User: The target is ribosomal protein eL20 from Staphylothermus marinus: MSEIKIYRVEGVMLLSHDRFPVWQKFTKEVRALNKEQAIEYVYSVLGSNHKLRRKHIRITKIEEITLSEVRDRRIVALARLERFVKL

The starting antibody Fv is: VH: QVQLVQSGAEVKKPGSSVKVSCKASGYSITSSMLNWVRQAPGQGLEYLGIILPNEGNTNYNEKFKGRVTITADKSTSTAYMELSSLRSEDTAVYYCAREDPDSDDDDDGRDVWGQGTMVTVSS VL: DVVMTQSPLSLPVTLGQPASISCRSSQSDKDSNYVTYFYWFQQRPGQSPRRLIYQISNRDSGVPDRFSGSGSGTDFTLKISRVEAEDVGVYYCMQDVNFLWTFGQGTKLEIK

Predicted starting complex, target first:
Amino acid sequence: MSEIKIYRVEGVMLLSHDRFPVWQKFTKEVRALNKEQAIEYVYSVLGSNHKLRRKHIRITKIEEITLSEVRDRRIVALARLERFVKL
Amino acid sequence: QVQLVQSGAEVKKPGSSVKVSCKASGYSITSSMLNWVRQAPGQGLEYLGIILPNEGNTNYNEKFKGRVTITADKSTSTAYMELSSLRSEDTAVYYCAREDPDSDDDDDGRDVWGQGTMVTVSS
Amino acid sequence: DVVMTQSPLSLPVTLGQPASISCRSSQSDKDSNYVTYFYWFQQRPGQSPRRLIYQISNRDSGVPDRFSGSGSGTDFTLKISRVEAEDVGVYYCMQDVNFLWTFGQGTKLEIK
């Protein structure tokens, strides 16, 4: 039975690819069932937010992290709400 | 036309250093990740390392750490690979390669390789 | 410490017949925090290498559709459905982990 986990996804993306293209590092924290789902979410969000194609996004690292390691306040808030409801 | 043009062949003595240049034309070097690969005569491909030229971040094959230095000069759109403490087994053709797709073209992206630089290490 | 093992290392093929090259990685991306990318390269005699396949199965621009890549986990395959004279050369698999490339030994394809 898979449970929702928190992943930290790191990589580089090619910003301003139509004018002054620059590879820029990114870090995203996402809630997902597995690494594959986390990867697809990051592609979707970066592509939507920055109008990037998959070839403009290079994901290099993905690790499962604990709630205490999370930096994104929205992720922490969601995890506390779910814990409160389930308990 | 996007090209990578490398410096000419070199003959070196053991213990010396070599610095191979790779000049980008037809695009800005900062839009690419540049890789360096070598091939000894009659042998397979061997990876040296990468540079992201905009900020100069590098990553090297552990086999060559301490002997290889990869740099880039954005103003001349040229990358360099320097290999020190040369030995006879460093005799090879050295390639630079761009793996990034062009940001503005109609193509799906395609790698571009330099023509190769023969480095011969002999006494 | 990734090792890429190709099979066969020498591949004589009759013109017009299919060819298949296997590559095995010593590590899977399920075993680490790093995302792994798999590629196939071609090097024709006297030329620089050229990427054929990126991310397991995607053909680069200008690569004929007789070339196909497949695989998962640690096992990957390059297939040529009908070998042509221009396909002579050495084929390399490659794994990219956190901007570090590891090549297989190469498979020399020849027309017999």
């Amino acid at each position: 039975m898979s449970e929702i986990k928190i992943y930290r996804v790191e990589g580089v993306m090619l910003l301003s690819h139509d004018r002054f293209p620059v590879w820029q590092k990114f870090t995203k924290e996402v809630r997902a069932l597995n690494k594959e789902q986390a990867i697809e979410y990051v592609y979707s969000v970066l592509g939507s937010n920055h109008k990037l194609r998959r070839k403009h996004i290079r994901i290099t690292k993905i690790e499962e992290i604990t709630l205490s390691e999370v930096r994104d306040r929205r992720i922490v808030a969601l995890a506390r709400l779910e814990r409160f409801v389930k308990l | 036309q996007v090209q990578l043009v490398q410096s000419g062949a070199e003959v070196k003595k053991p213990g010396s250093s070599v610095k191979v240049s790779c000049k980008a034309s037809g695009y800005s070097i900062t839009s690419s990740m540049l890789n360096w690969v070598r091939q000894a005569p009659g042998q397979g491909l061997e990876y040296l390392g990468i540079i992201l030229p905009n900020e100069g971040n590098t990553n090297y094959n552990e086999k060559f750490k301490g002997r290889v230095t990869i740099t880039a000069d954005k103003s001349t759109s040229t990358a360099y690979m320097e290999l020190s403490s040369l030995r006879s087994e460093d005799t090879a053709v050295y390639y630079c390669a761009r793996e990034d797709p062009d940001s503005d073209d109609d193509d799906d992206g395609r790698d571009v390789w330099g023509q190769g630089t023969m480095v011969t290490v002999s006494s | 410490d990734v090792v890429m093992t190709q099979s066969p290392l020498s591949l004589p093929v009759t013109l017009g017949q299919p060819a298949s090259i296997s590559c095995r990685s010593s590590q899977s991306d399920k075993d680490s925090n790093y995302v792994t990318y798999f590629y196939w390269f071609q090097q024709r005699p006297g030329q620089s290498p050229r990427r054929l396949i990126y991310q397991i199965s995607n053909r680069d621009s200008g690569v004929p559709d007789r070339f196909s890549g497949s695989g998962s986990g640690t096992d990957f395959t390059l297939k040529i459905s009908r070998v042509e004279a221009e396909d002579v050369g050495v084929y390399y698999c490659m794994q990219d982990v956190n901007f570090l490339w590891t090549f297989g030994q190469g498979t020399k394809l020849e027309i017999k």

How does it sit?

Expert: All structures and binding changes here come from computation rather than measurement. Numbering is sequential along each chain.

Light-chain CDR-L1 lies along a target strand, its N33 and V35 making backbone hydrogen bonds with target I62 and T60. Heavy-chain S31, M33, N54 and D100 gather around target P21, V22 and W23. Target R58 forms salt bridges with heavy-chain E99 and light-chain D96.

User: The first candidate has light-chain N33→L and N98→S. What happens?

Expert: Besides its backbone bond, N33 rests against target K61 and E63, while N98 in CDR-L3 grazes target T60. The pair is expected to hurt. No reliable pose emerges, though leucine may suit those charged neighbours poorly.

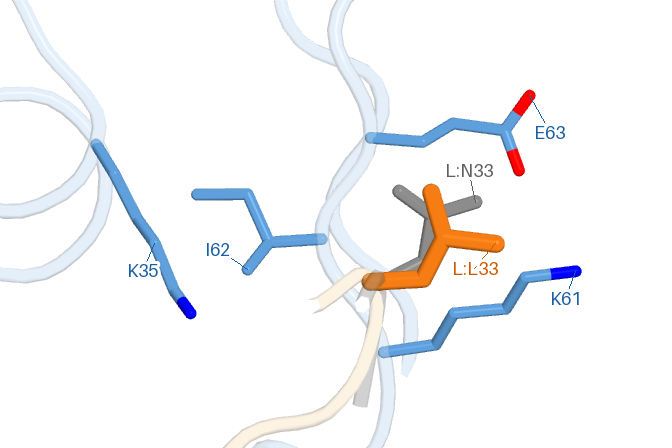
Light-chain N33→L with target K35, K61, I62 and E63; the old side chain is gray, the new orange and the target's residues blue. In every panel, a dashed line is a polar contact in that particular model; the text counts only contacts that most of the models share.

User: What about heavy-chain D107→E and G109→N with light-chain F99→D?

Expert: In CDR-H3, D107 has no stable contact and G109 brushes target K55. Light-chain F99 lies against target V12, R58 and T60. These mutations are expected to hurt, and the pose is uncertain. Trading a packed ring for a charge is a plausible cause, but is not isolated.

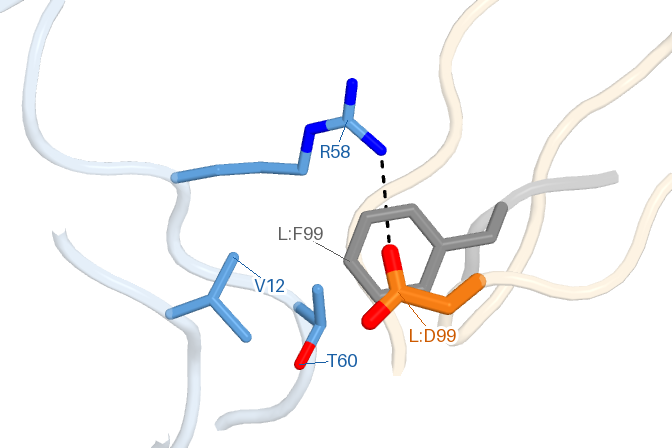
Light-chain F99→D with target V12, R58 and T60.

User: And heavy-chain S31→Y?

Expert: This CDR-H1 serine touches target P21 and makes a backbone hydrogen bond to target W23. Tyrosine is expected to hurt. Without a dependable pose, crowding by the ring is only a guess.

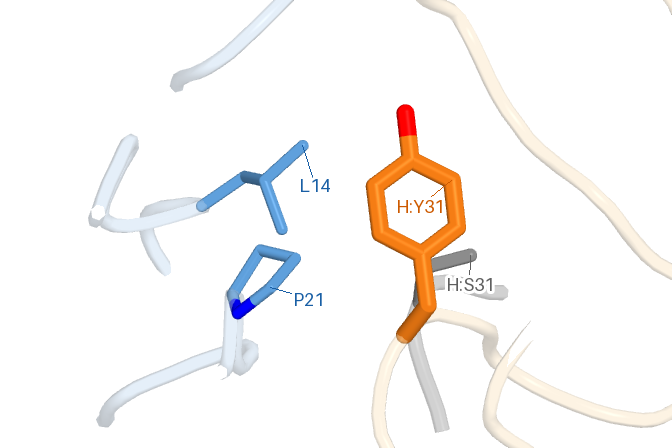
Heavy-chain S31→Y with target L14 and P21.

User: Heavy-chain S103→D with D108→E?

Expert: In CDR-H3, S103 skims target H17 and D108 forms a salt bridge with target R53. This candidate is expected to hurt badly. It cannot be placed confidently, so contacts offer no explanation.

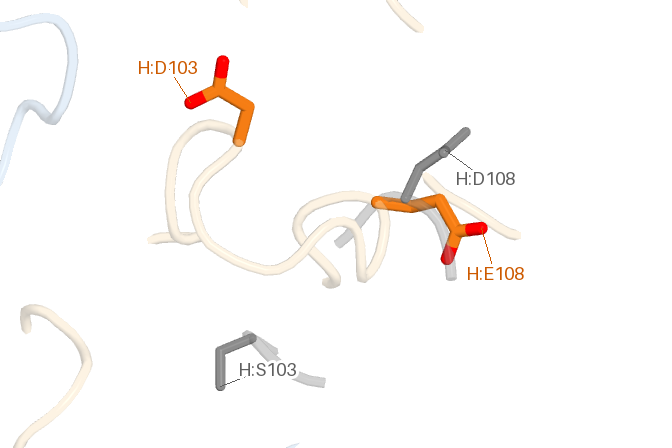
Heavy-chain S103→D and D108→E, with the old binder laid onto the new pose.

User: How does heavy-chain E55→D fare?

Expert: E55, in CDR-H2, has no lasting target contact. Shortening it is expected to help, making this the running best. D55 has no lasting contact either, but heavy-chain T30 now meets target V22, suggesting an indirect effect on the neighbouring loop.

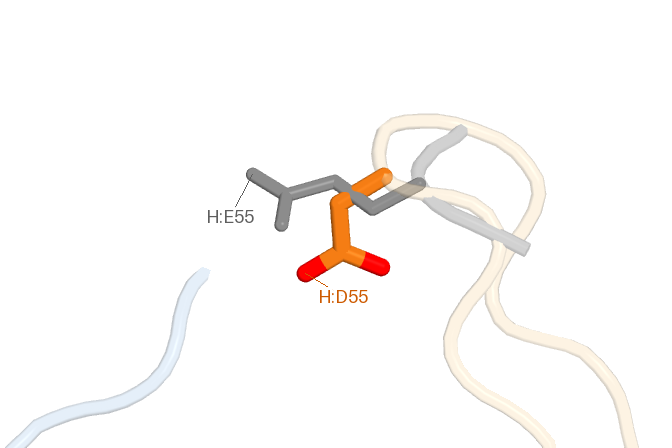
Heavy-chain E55→D in close-up.

User: What does heavy-chain D100→W do?

Expert: D100, in CDR-H3, leans on target W23. Little change is expected, so aspartate stays. Tryptophan reaches target L14 and its loop gains contacts with target W23, R53 and K55, but heavy-chain T30 leaves target P21 and V22. Gains and losses may cancel.

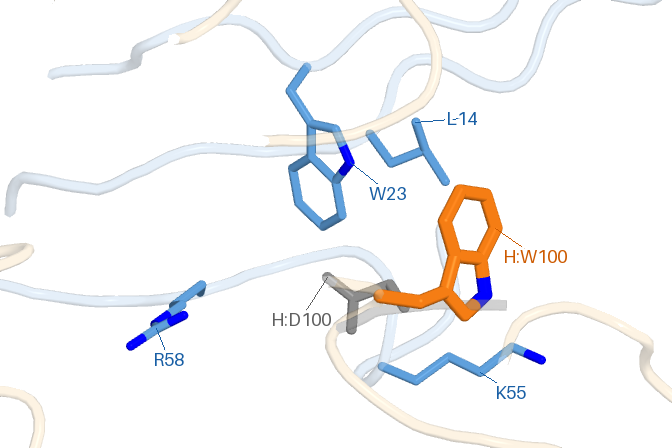
Heavy-chain D100→W with target L14, W23, K55 and R58.

User: Heavy-chain L52→I and P53→A, plus light-chain F38→Y?

Expert: Only L52, in CDR-H2, reaches the target, faintly, at V12 and W23. The set is expected to help slightly and becomes the running best. I52 just brushes target W23, the other two stay clear, and heavy-chain T30 loses its hold on target P21 and V22. These contacts do not explain the gain.

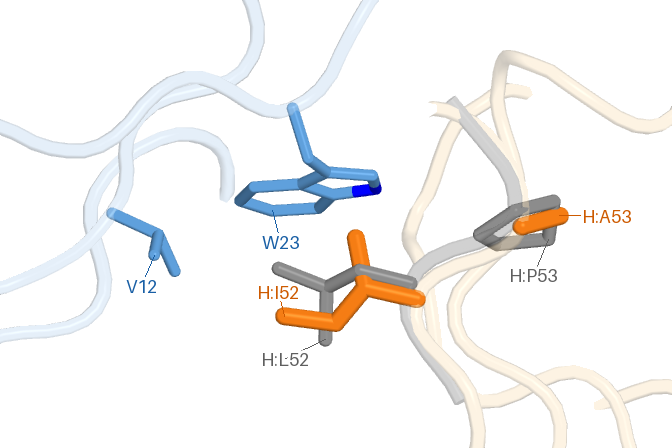
Heavy-chain L52→I and P53→A with target V12 and W23.

User: What about heavy-chain P101→L?

Expert: This CDR-H3 proline sits against target K55 and H56. Leucine is expected to hurt. It meets target R58 in a shifted pose, where heavy-chain S31 loses target P21 and W23. Proline's rigidity may help position the loop in this sequence context.

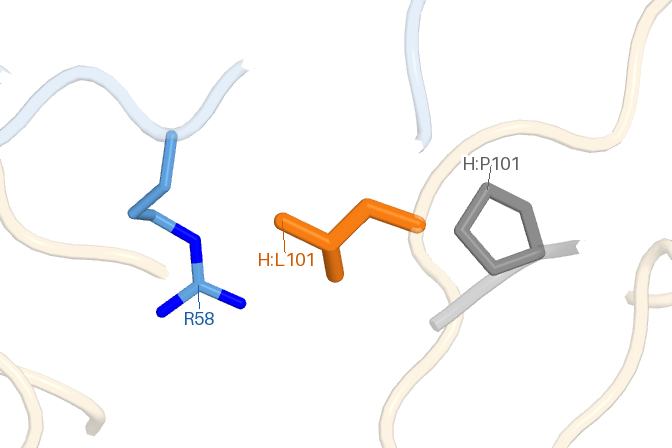
Heavy-chain P101→L with target R58, the old binder laid onto the new pose.

User: And heavy-chain S31→L?

Expert: In the running best, S31 holds target P21 and W23. The mutation is expected to hurt, with some doubt. Leucine finds no stable contact, the pose moves, and heavy-chain E99 loses its salt bridge to target R58. As with tyrosine, bulk may be the problem.

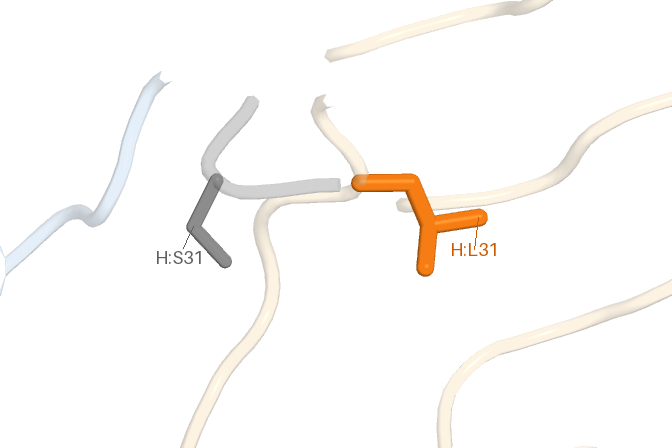
Heavy-chain S31→L, with the old binder laid onto the new pose.

User: Heavy-chain M33→L, G56→N and P101→L together?

Expert: M33, in CDR-H1, touches target W23, P101 touches target K55 and H56, and G56 has no steady partner. Predicted binding is about level, so the running best stands. Both leucines meet target W23, L101 keeps target K55, and heavy-chain D102 pairs with target R53. The accompanying mutations may offset the cost of losing proline.

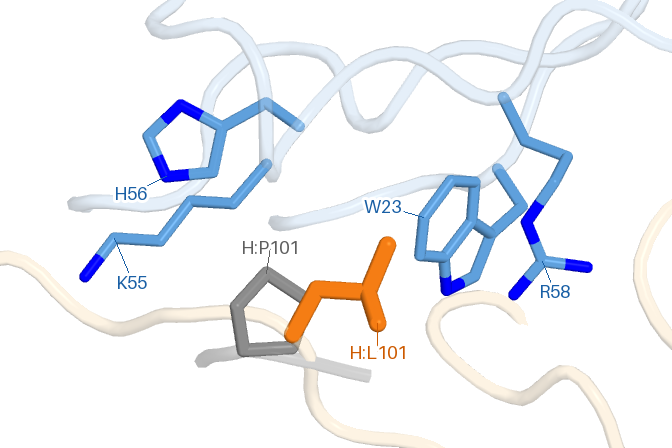
Heavy-chain P101→L with target W23, K55, H56 and R58.

User: What if heavy-chain P101→L comes with S31→T?

Expert: P101 starts against target K55 and H56, and S31 against target P21 and W23. This pair is tentatively expected to hurt. Threonine preserves serine's contacts, but L101 moves to target W23, and heavy-chain E99 parts from target R58. New salt bridges from heavy-chain D102 to target R53 and K55 apparently do not compensate.

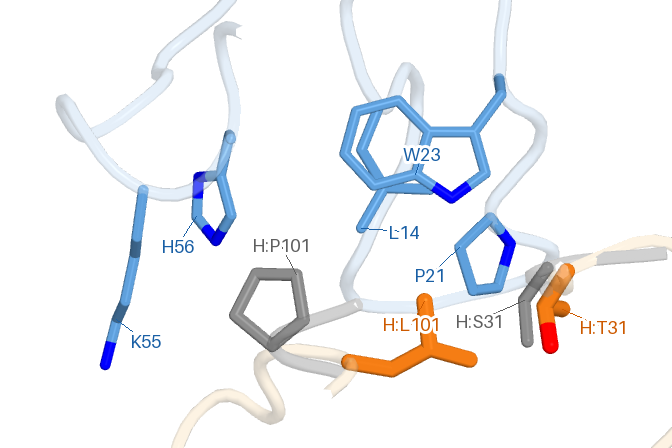
Heavy-chain S31→T and P101→L with target L14, P21, W23, K55 and H56.

User: Heavy-chain M33→L, P101→L and D108→Y?

Expert: M33 contacts target W23, P101 contacts target K55 and H56, and D108 has no stable partner in the running best. The expected effect is neutral, and nothing is kept. Both leucines touch target W23, while Y108 lies on target K55 and hydrogen-bonds to R58. Light-chain V35 and Y37 lose packing against target I59, perhaps offsetting those gains.

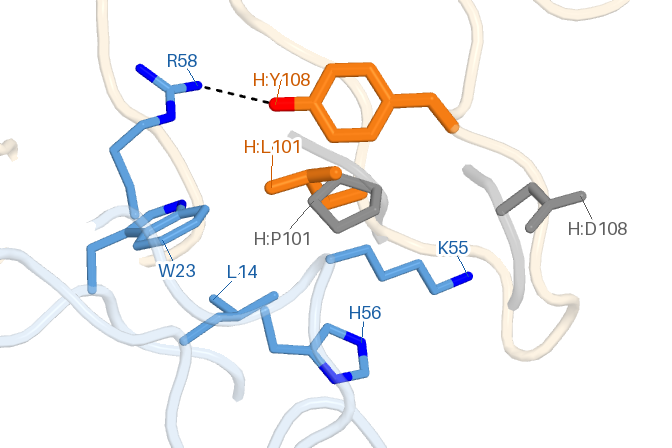
Heavy-chain P101→L and D108→Y with target L14, W23, K55, H56 and R58.

User: And heavy-chain M33→L alone?

Expert: M33 rests on target W23. The swap is expected neither to help nor to hurt, so methionine stays. Leucine keeps that contact, probably because it is similarly sized and hydrophobic. Heavy-chain D108 gains salt bridges to target R53 and K55 without evident benefit.

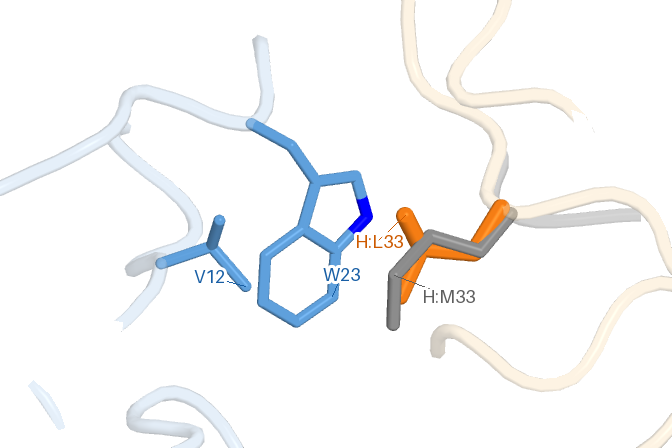
Heavy-chain M33→L with target V12 and W23.

User: How about heavy-chain N57→Y and E99→Y?

Expert: N57, in CDR-H2, grazes target K25, and E99, in CDR-H3, forms a salt bridge with target R58. The tyrosines are expected to help, giving a new running best. Y57 lies against target K25, while Y99 both packs against and hydrogen-bonds to target R58, which also gains a bond from light-chain Y39. Aromatic rings plausibly suit these long, positively charged side chains, though neither mutation can be credited alone.

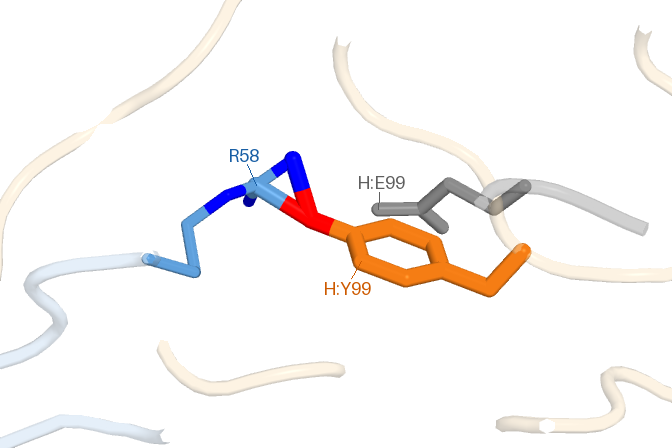
Heavy-chain E99→Y with target R58.

User: And heavy-chain M33→V with Y57→E?

Expert: M33 now touches target V12 and W23, and Y57 covers target K25. Together the mutations are expected to hurt. Valine keeps target W23 but loses V12, while E57 stays on target K25 and adds a salt bridge. Reduced packing surface at either position may outweigh that charge pairing.

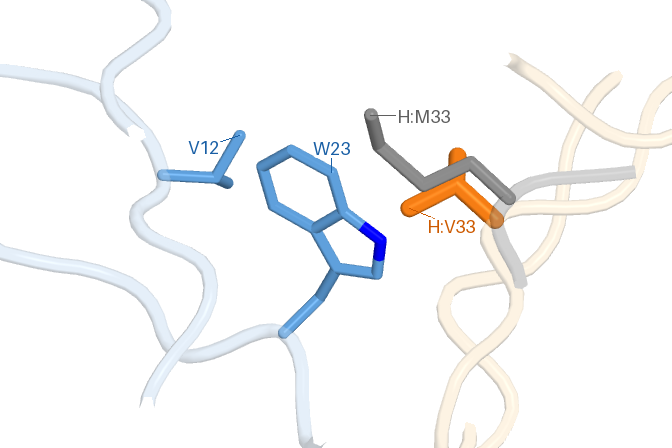
Heavy-chain M33→V with target V12 and W23.

User: Which design comes out best, and what does this target want?

Expert: The best carries heavy-chain L52→I, P53→A, E55→D, N57→Y and E99→Y, plus light-chain F38→Y: VH: QVQLVQSGAEVKKPGSSVKVSCKASGYSITSSMLNWVRQAPGQGLEYLGIIIANDGYTNYNEKFKGRVTITADKSTSTAYMELSSLRSEDTAVYYCARYDPDSDDDDDGRDVWGQGTMVTVSS VL: DVVMTQSPLSLPVTLGQPASISCRSSQSDKDSNYVTYYYWFQQRPGQSPRRLIYQISNRDSGVPDRFSGSGSGTDFTLKISRVEAEDVGVYYCMQDVNFLWTFGQGTKLEIK

It is predicted to bind far better than the start, with moderate confidence in its modelled interface.

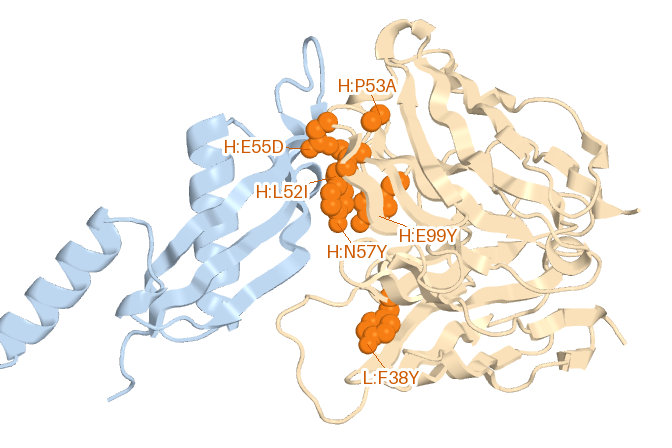
The final complex, with the target pale blue, the binder pale orange and side chains that differ from the start as orange spheres.

The predictions favor keeping light-chain N33 and V35 paired with the target's T60 to I62 backbone, and a ring at light-chain 99 against target V12, R58 and T60. They favor surrounding target R58 with tyrosines, at heavy-chain 99 and light-chain 37 and 39, while light-chain D96 supplies the opposite charge.

Elsewhere on the heavy chain, they favor a small residue at 31 beside target P21 and W23, methionine or leucine at 33 on target W23, and tyrosine at 57 on target K25. Aspartate at 55 and proline at 101 are also preferred, perhaps for loop shape.

They argue against bulk at heavy-chain 31, leucine at 101 on its own, and especially heavy-chain S103→D with D108→E. Extra salt bridges alone are a poor guide to better predicted binding.